# Shaping a minibinder against GrdX

Target, the GrdX protein from Clostridia: MPADTLIGKEGRTLNKLYTLITNNELVKERYGAYGKVLNVEYLEDAGCLDVLIKARDAIHGGSRLETHPMAGSIKPNQNPYKTVMISDGKVDPEEFQEFITVMENSIMTCRKFLMEKPLPEWDEKLKKDFRYIDQSLIESAVSRI

Starting minibinder, 63 residues: MKEKLKKLLEKKEALPIFKIFFENYNPKDLSESTIEGLKFITYEMYEDGDIDDEEFEILMSFL

The site combines a hydrophobic patch, made of target W122, L126, F130 and I133, with polar neighbors including K75, Q78, D123 and K125. The binder meets it with helix 2, helix 3 and the loop between them.

All structures and outcomes are computed rather than measured, with binding judged by a model's score for the interface. Each trial modifies the working design, the best so far, and is compared with it.

## Trial 1: M45F

Problem: Binder M45, in helix 3, makes no consistent target contact. What does phenylalanine do here?

Solution: Predicted affinity increases, and M45F is kept. The ring only grazes target S73, so the contacts hardly explain the gain.

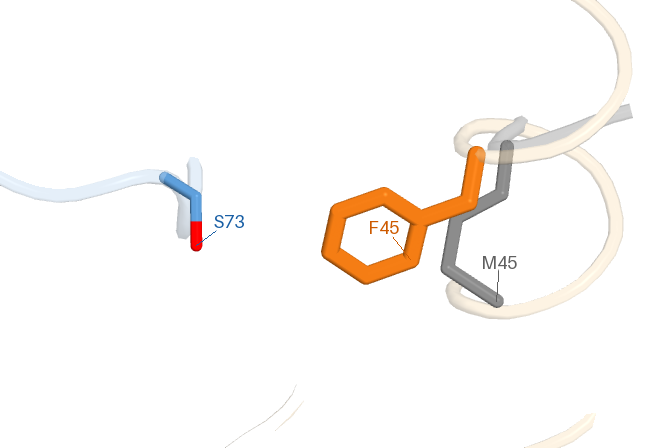
M45F beside target S73, with the old side chain gray, the new one orange and the target blue. The close-ups each come from a single predicted structure, whose polar contacts are dashed; the discussion ignores those that don't recur across predictions.

## Trial 2: I17T

Problem: Binder I17, in helix 2, rests against target F130 and I133. How does the smaller, polar threonine fare?

Solution: Predicted affinity is about unchanged, and I17 stays. T17 touches target I74 instead. Binder F21 gains contact with target L126 and F130, perhaps compensating, while binder A14 loses a backbone hydrogen bond to target S73.

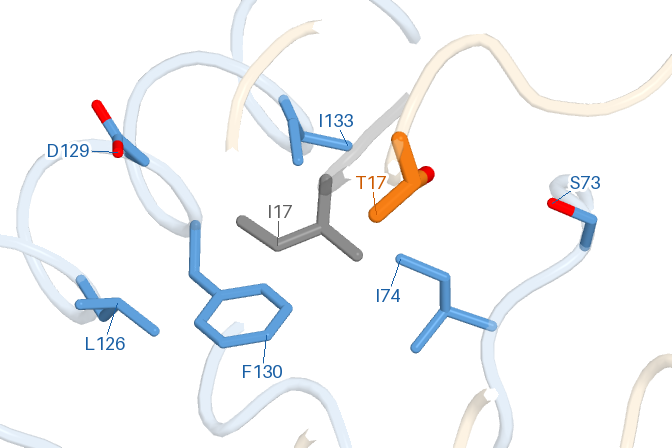
I17T with target I74, F130 and I133.

## Trial 3: L30R

Problem: Binder L30, in the loop before helix 3, leans on target K125. What follows from arginine?

Solution: Predicted affinity decreases sharply, so L30 stays. The model cannot place the variant reliably. Repulsion between arginine and the target lysine is a plausible cause.

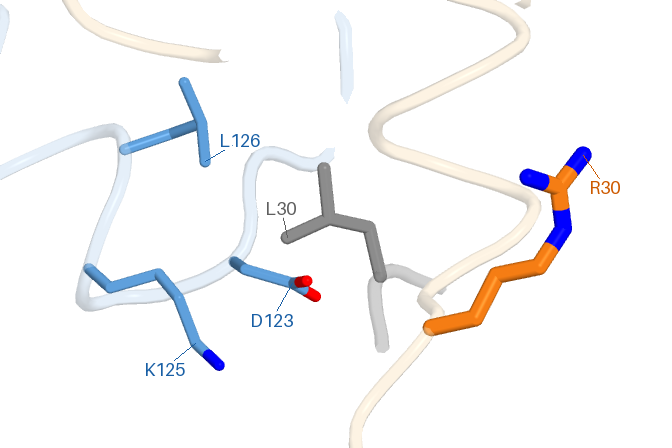
L30R overlaid on the earlier pose, near target K125 and L126.

## Trial 4: L30V

Problem: What if the same leucine, against target K125, becomes valine?

Solution: The variant is far superior by the score and becomes the working design. V30 still touches target K125, and binder F21 gains contact with target L126. A shorter nonpolar side chain may let this region settle more snugly.

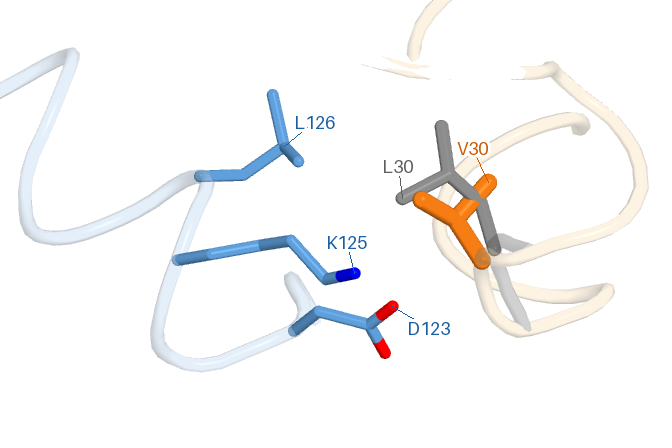
L30V with target D123, K125 and L126.

## Trial 5: E44Y

Problem: Binder E44, in helix 3, forms a salt bridge with target K75. How does tyrosine compare?

Solution: The two are roughly level by the score, and E44 stays. Y44 lies against target F113 and E116 and hydrogen-bonds to the latter, which may offset the lost bridge.

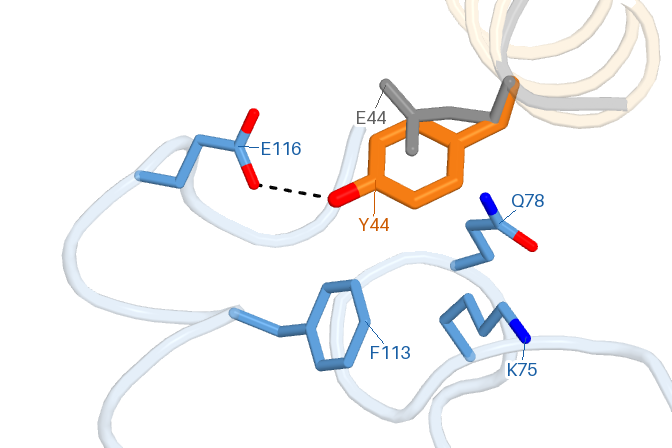
E44Y with target K75, F113 and E116.

## Trial 6: V30T, S31Y, S33R, D48Q

Problem: In the binder's loop, V30 touches target K125 and S31 hydrogen-bonds to target D123. In helix 3, S33 bonds to the backbone of target E121 and D48 pairs with target K75. What do these four replacements do?

Solution: Predicted affinity decreases greatly, and none is kept. The binding geometry is uncertain. Losing small hydrogen-bonding groups and a salt bridge could contribute, but their effects cannot be separated.

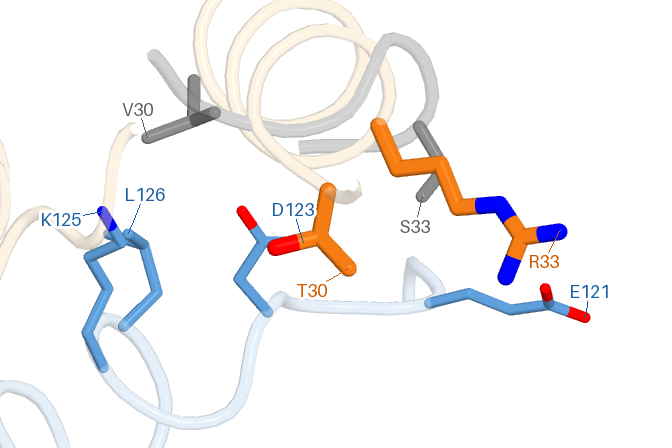
S33R and V30T overlaid on the earlier pose, near target E121 and K125.

## Trial 7: A14Q, S31E, F40L, F45V

Problem: Binder loop residues A14 and S31 hydrogen-bond to target S73 and D123, respectively. In helix 3, F40 contacts target N77, Q78 and K117, and F45 now rests on target S73. How does this combination fare?

Solution: It is far inferior by the score and is dropped. No dependable placement emerges. Glutamate may repel target D123, and removing both rings may cost packing, though neither effect is isolated.

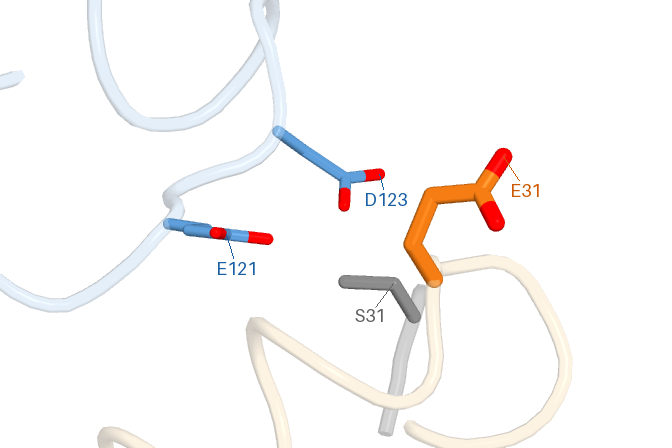
S31E with target E121 and D123.

## Trial 8: E44D

Problem: Binder E44 pairs with target K75. What happens when this acid is one carbon shorter?

Solution: Predicted affinity increases, and E44D is carried forward. D44 keeps the salt bridge, nestles against target K75 and adds a hydrogen bond to target Q78. Binder I17 also gains contact with target I74. Aspartate's reach seems to suit both polar partners at once.

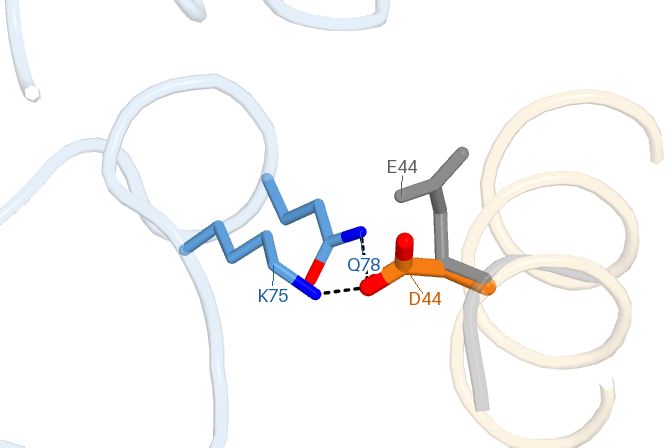
E44D with target K75 and Q78.

## Trial 9: D44I

Problem: Binder D44 engages target K75 and Q78. What does nonpolar isoleucine do in its place?

Solution: Predicted affinity decreases steeply, so D44 stays. I44 still touches target K75 but forms neither the salt bridge nor the hydrogen bond. Packing alone appears insufficient here.

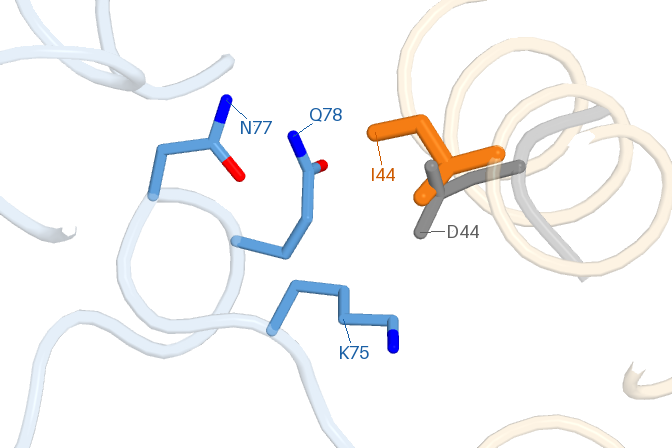
D44I with target K75, N77 and Q78.

## Trial 10: L38I

Problem: Binder L38, in helix 3, sits against target W122. How does its isomer compare?

Solution: Isoleucine is inferior by the score, and L38 stays. I38 touches target W122 and L126, but binder Y25 loses contacts with target K125 and D129, and binder D29 loses its backbone bond to target K125. Branching nearer the backbone may shift the neighboring loop.

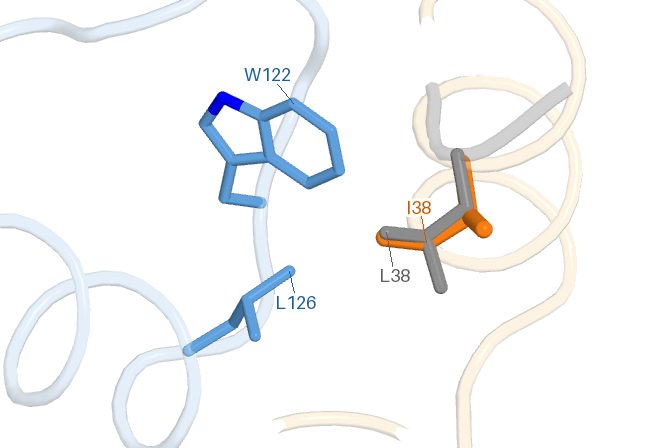
L38I with target W122 and L126.

## Trial 11: S33N, G37F, L38I, I41N

Problem: Along binder helix 3, S33 bonds to target E121 and G37 skims target P120 and W122. Binder L38 and I41 both touch that tryptophan, and I41 also meets target Q78. What results from replacing all four?

Solution: The variant is far inferior by the score and is discarded. Its position on the target is unresolved. Phenylalanine may crowd the interface while N41 removes hydrophobic surface; only L38I is already known to be unfavorable alone.

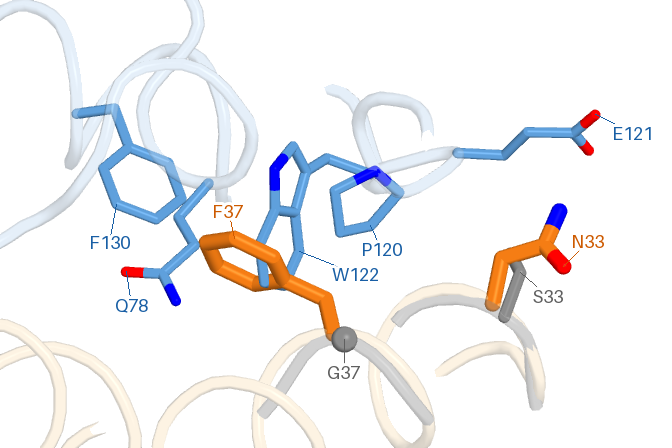
G37F and S33N overlaid on the earlier pose, near target P120, E121 and W122.

## Trial 12: T34I

Problem: Binder T34, in helix 3, touches target W122 and L126 and hydrogen-bonds to the backbone and side chain of target D123. What does isoleucine change?

Solution: Predicted affinity decreases greatly, and T34 stays. The binder adopts a different pose, with I34 against target I133 and L137. The hydroxyl probably helps anchor the original arrangement.

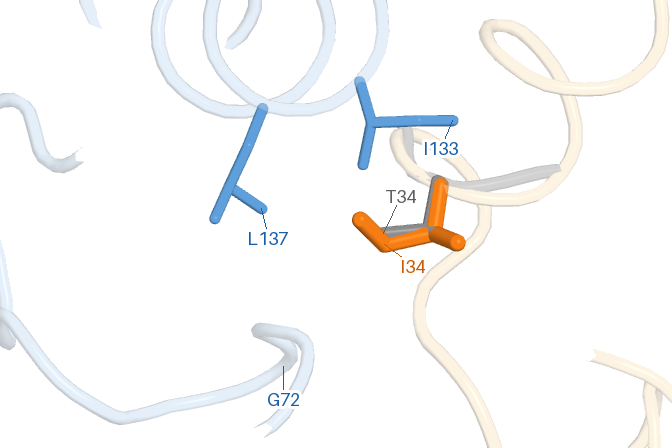
T34I near target I133 and L137, with the old binder overlaid on the new pose.

## Trial 13: I17R, F21N, Y25Q, D48A

Problem: Binder I17 contacts target I74, L126, F130 and I133. Binder F21 (helix 2) and Y25 (loop) also touch target L126, with Y25 reaching target K125 and D129. Binder D48 pairs with target K75. How does this set fare?

Solution: Predicted affinity decreases sharply, and the set is rejected. The model finds no convincing arrangement. Polar groups likely suit the hydrophobic patch poorly, although alanine also removes a salt-bridge partner.

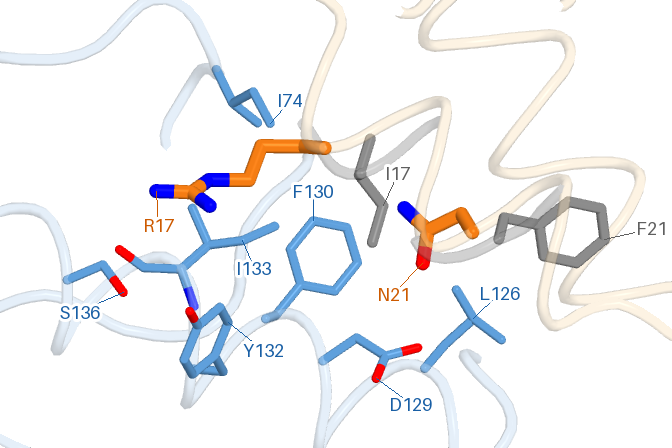
I17R and F21N overlaid on the earlier pose, near target L126, F130 and I133.

## Trial 14: A14I, P16I, S33K, T34S

Problem: Binder A14 grazes target S73, and P16, in helix 2, touches target I133. Binder S33 and T34 hydrogen-bond to target E121 and D123, respectively. What is the joint effect of these replacements?

Solution: The variant is superior by the score, and all four are kept. I14 meets target S73 more fully, I16 still touches target I133, and K33 contacts target E121 without the hydrogen bond. S34 retains the bond to target D123's backbone and the contact with target L126. Added nonpolar surface may help, but no single replacement can be credited.

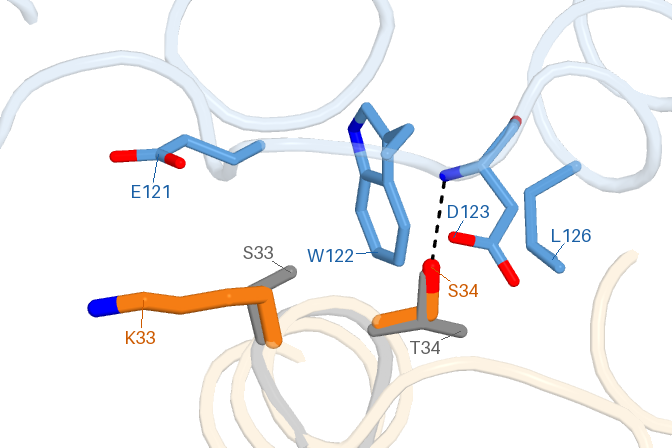
T34S and S33K with target E121, D123 and L126.

## Trial 15: G37L

Problem: Binder G37 lightly brushes target P120 and W122. What happens with leucine?

Solution: Predicted affinity decreases steeply, so G37 stays. The variant cannot be positioned with confidence. Helix 3 probably passes too close to the target here to fit a bulky side chain.

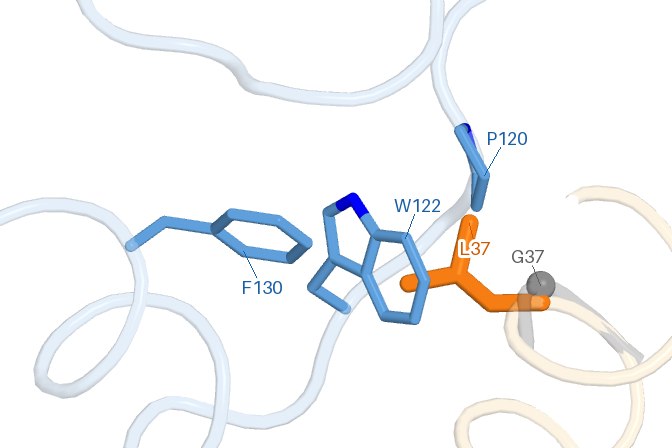
G37L overlaid on the earlier pose, near target P120 and W122.

## Trial 16: Y25F, L38I, F40L, I41V

Problem: Binder Y25 touches target K125, L38 and I41 meet target W122, and F40 spans target N77, Q78 and K117. How do these four replacements fare?

Solution: Together they are far inferior by the score, and none is kept. I38 and V41 retain their partners, but F25 has no consistent contact and L40 only grazes target K117. Binder I14, I17 and I20 also lose contacts, while F21 and S34 gain some. Thinner packing at several positions may add up.

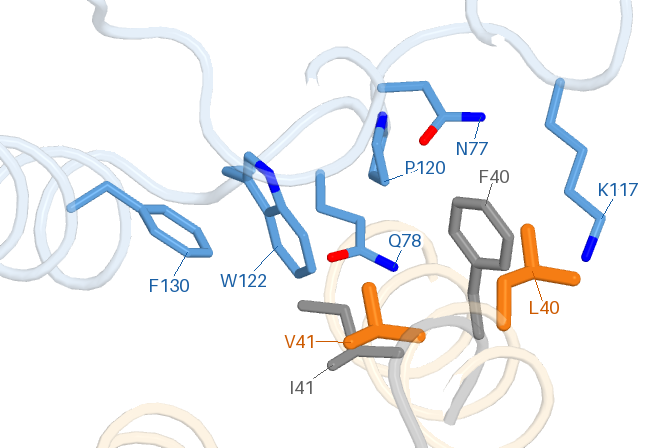
I41V and F40L with target Q78, K117 and W122.

## Trial 17: I14H, S31H, F40T, D44T

Problem: Binder I14 touches target S73, S31 bonds to target D123, F40 covers target N77, Q78 and K117, and D44 pairs with target K75. What do histidines and threonines do here?

Solution: Predicted affinity decreases greatly, and the working design stands. H14 and T40 make only glancing contacts, and H31 keeps just its backbone bond to target D123. T44 still bonds to target Q78 but lacks the salt bridge. Any of these losses could contribute.

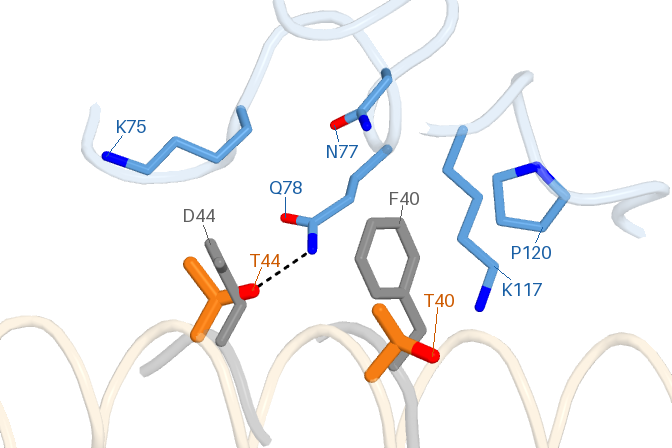
F40T and D44T with target K75, Q78 and K117.

## The resulting design

The best design comes from trial 14 and carries A14I, P16I, L30V, S33K, T34S, E44D and M45F. It is far superior to the start by the score, with a confidently predicted interface.

Final sequence: MKEKLKKLLEKKEILIIFKIFFENYNPKDVSEKSIEGLKFITYDFYEDGDIDDEEFEILMSFL

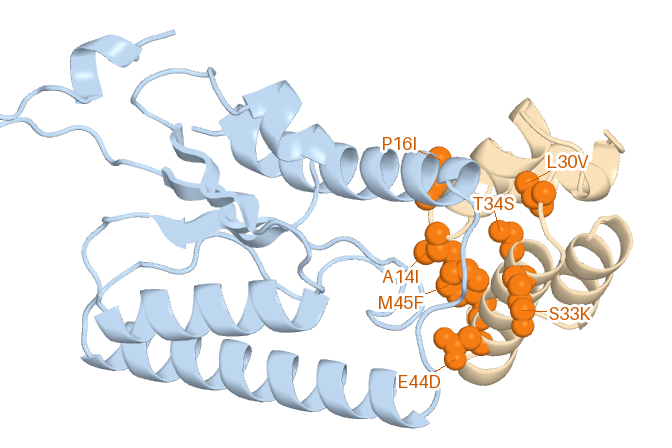
The final complex, with the target pale blue, the binder pale orange and side chains that differ from the start as orange spheres.

## What GrdX wants from a binder

The predictions favor nonpolar cover over target W122, L126, F130 and I133, supplied by binder I16, I17, I20, F21, L38 and I41, although position 17 tolerates threonine. They prefer compact valine at binder position 30 and phenylalanine at 45. Support for binder Y25 and F40 comes only from combined replacements.

Around that patch, they favor short polar side chains: binder S31 and a hydroxyl at 34 facing target D123, and aspartate at 44 joining target K75 and Q78, with binder D48 sharing the lysine. In the binder, they argue against bulk at 37, arginine at 30, and isoleucine at 34, 38 or 44.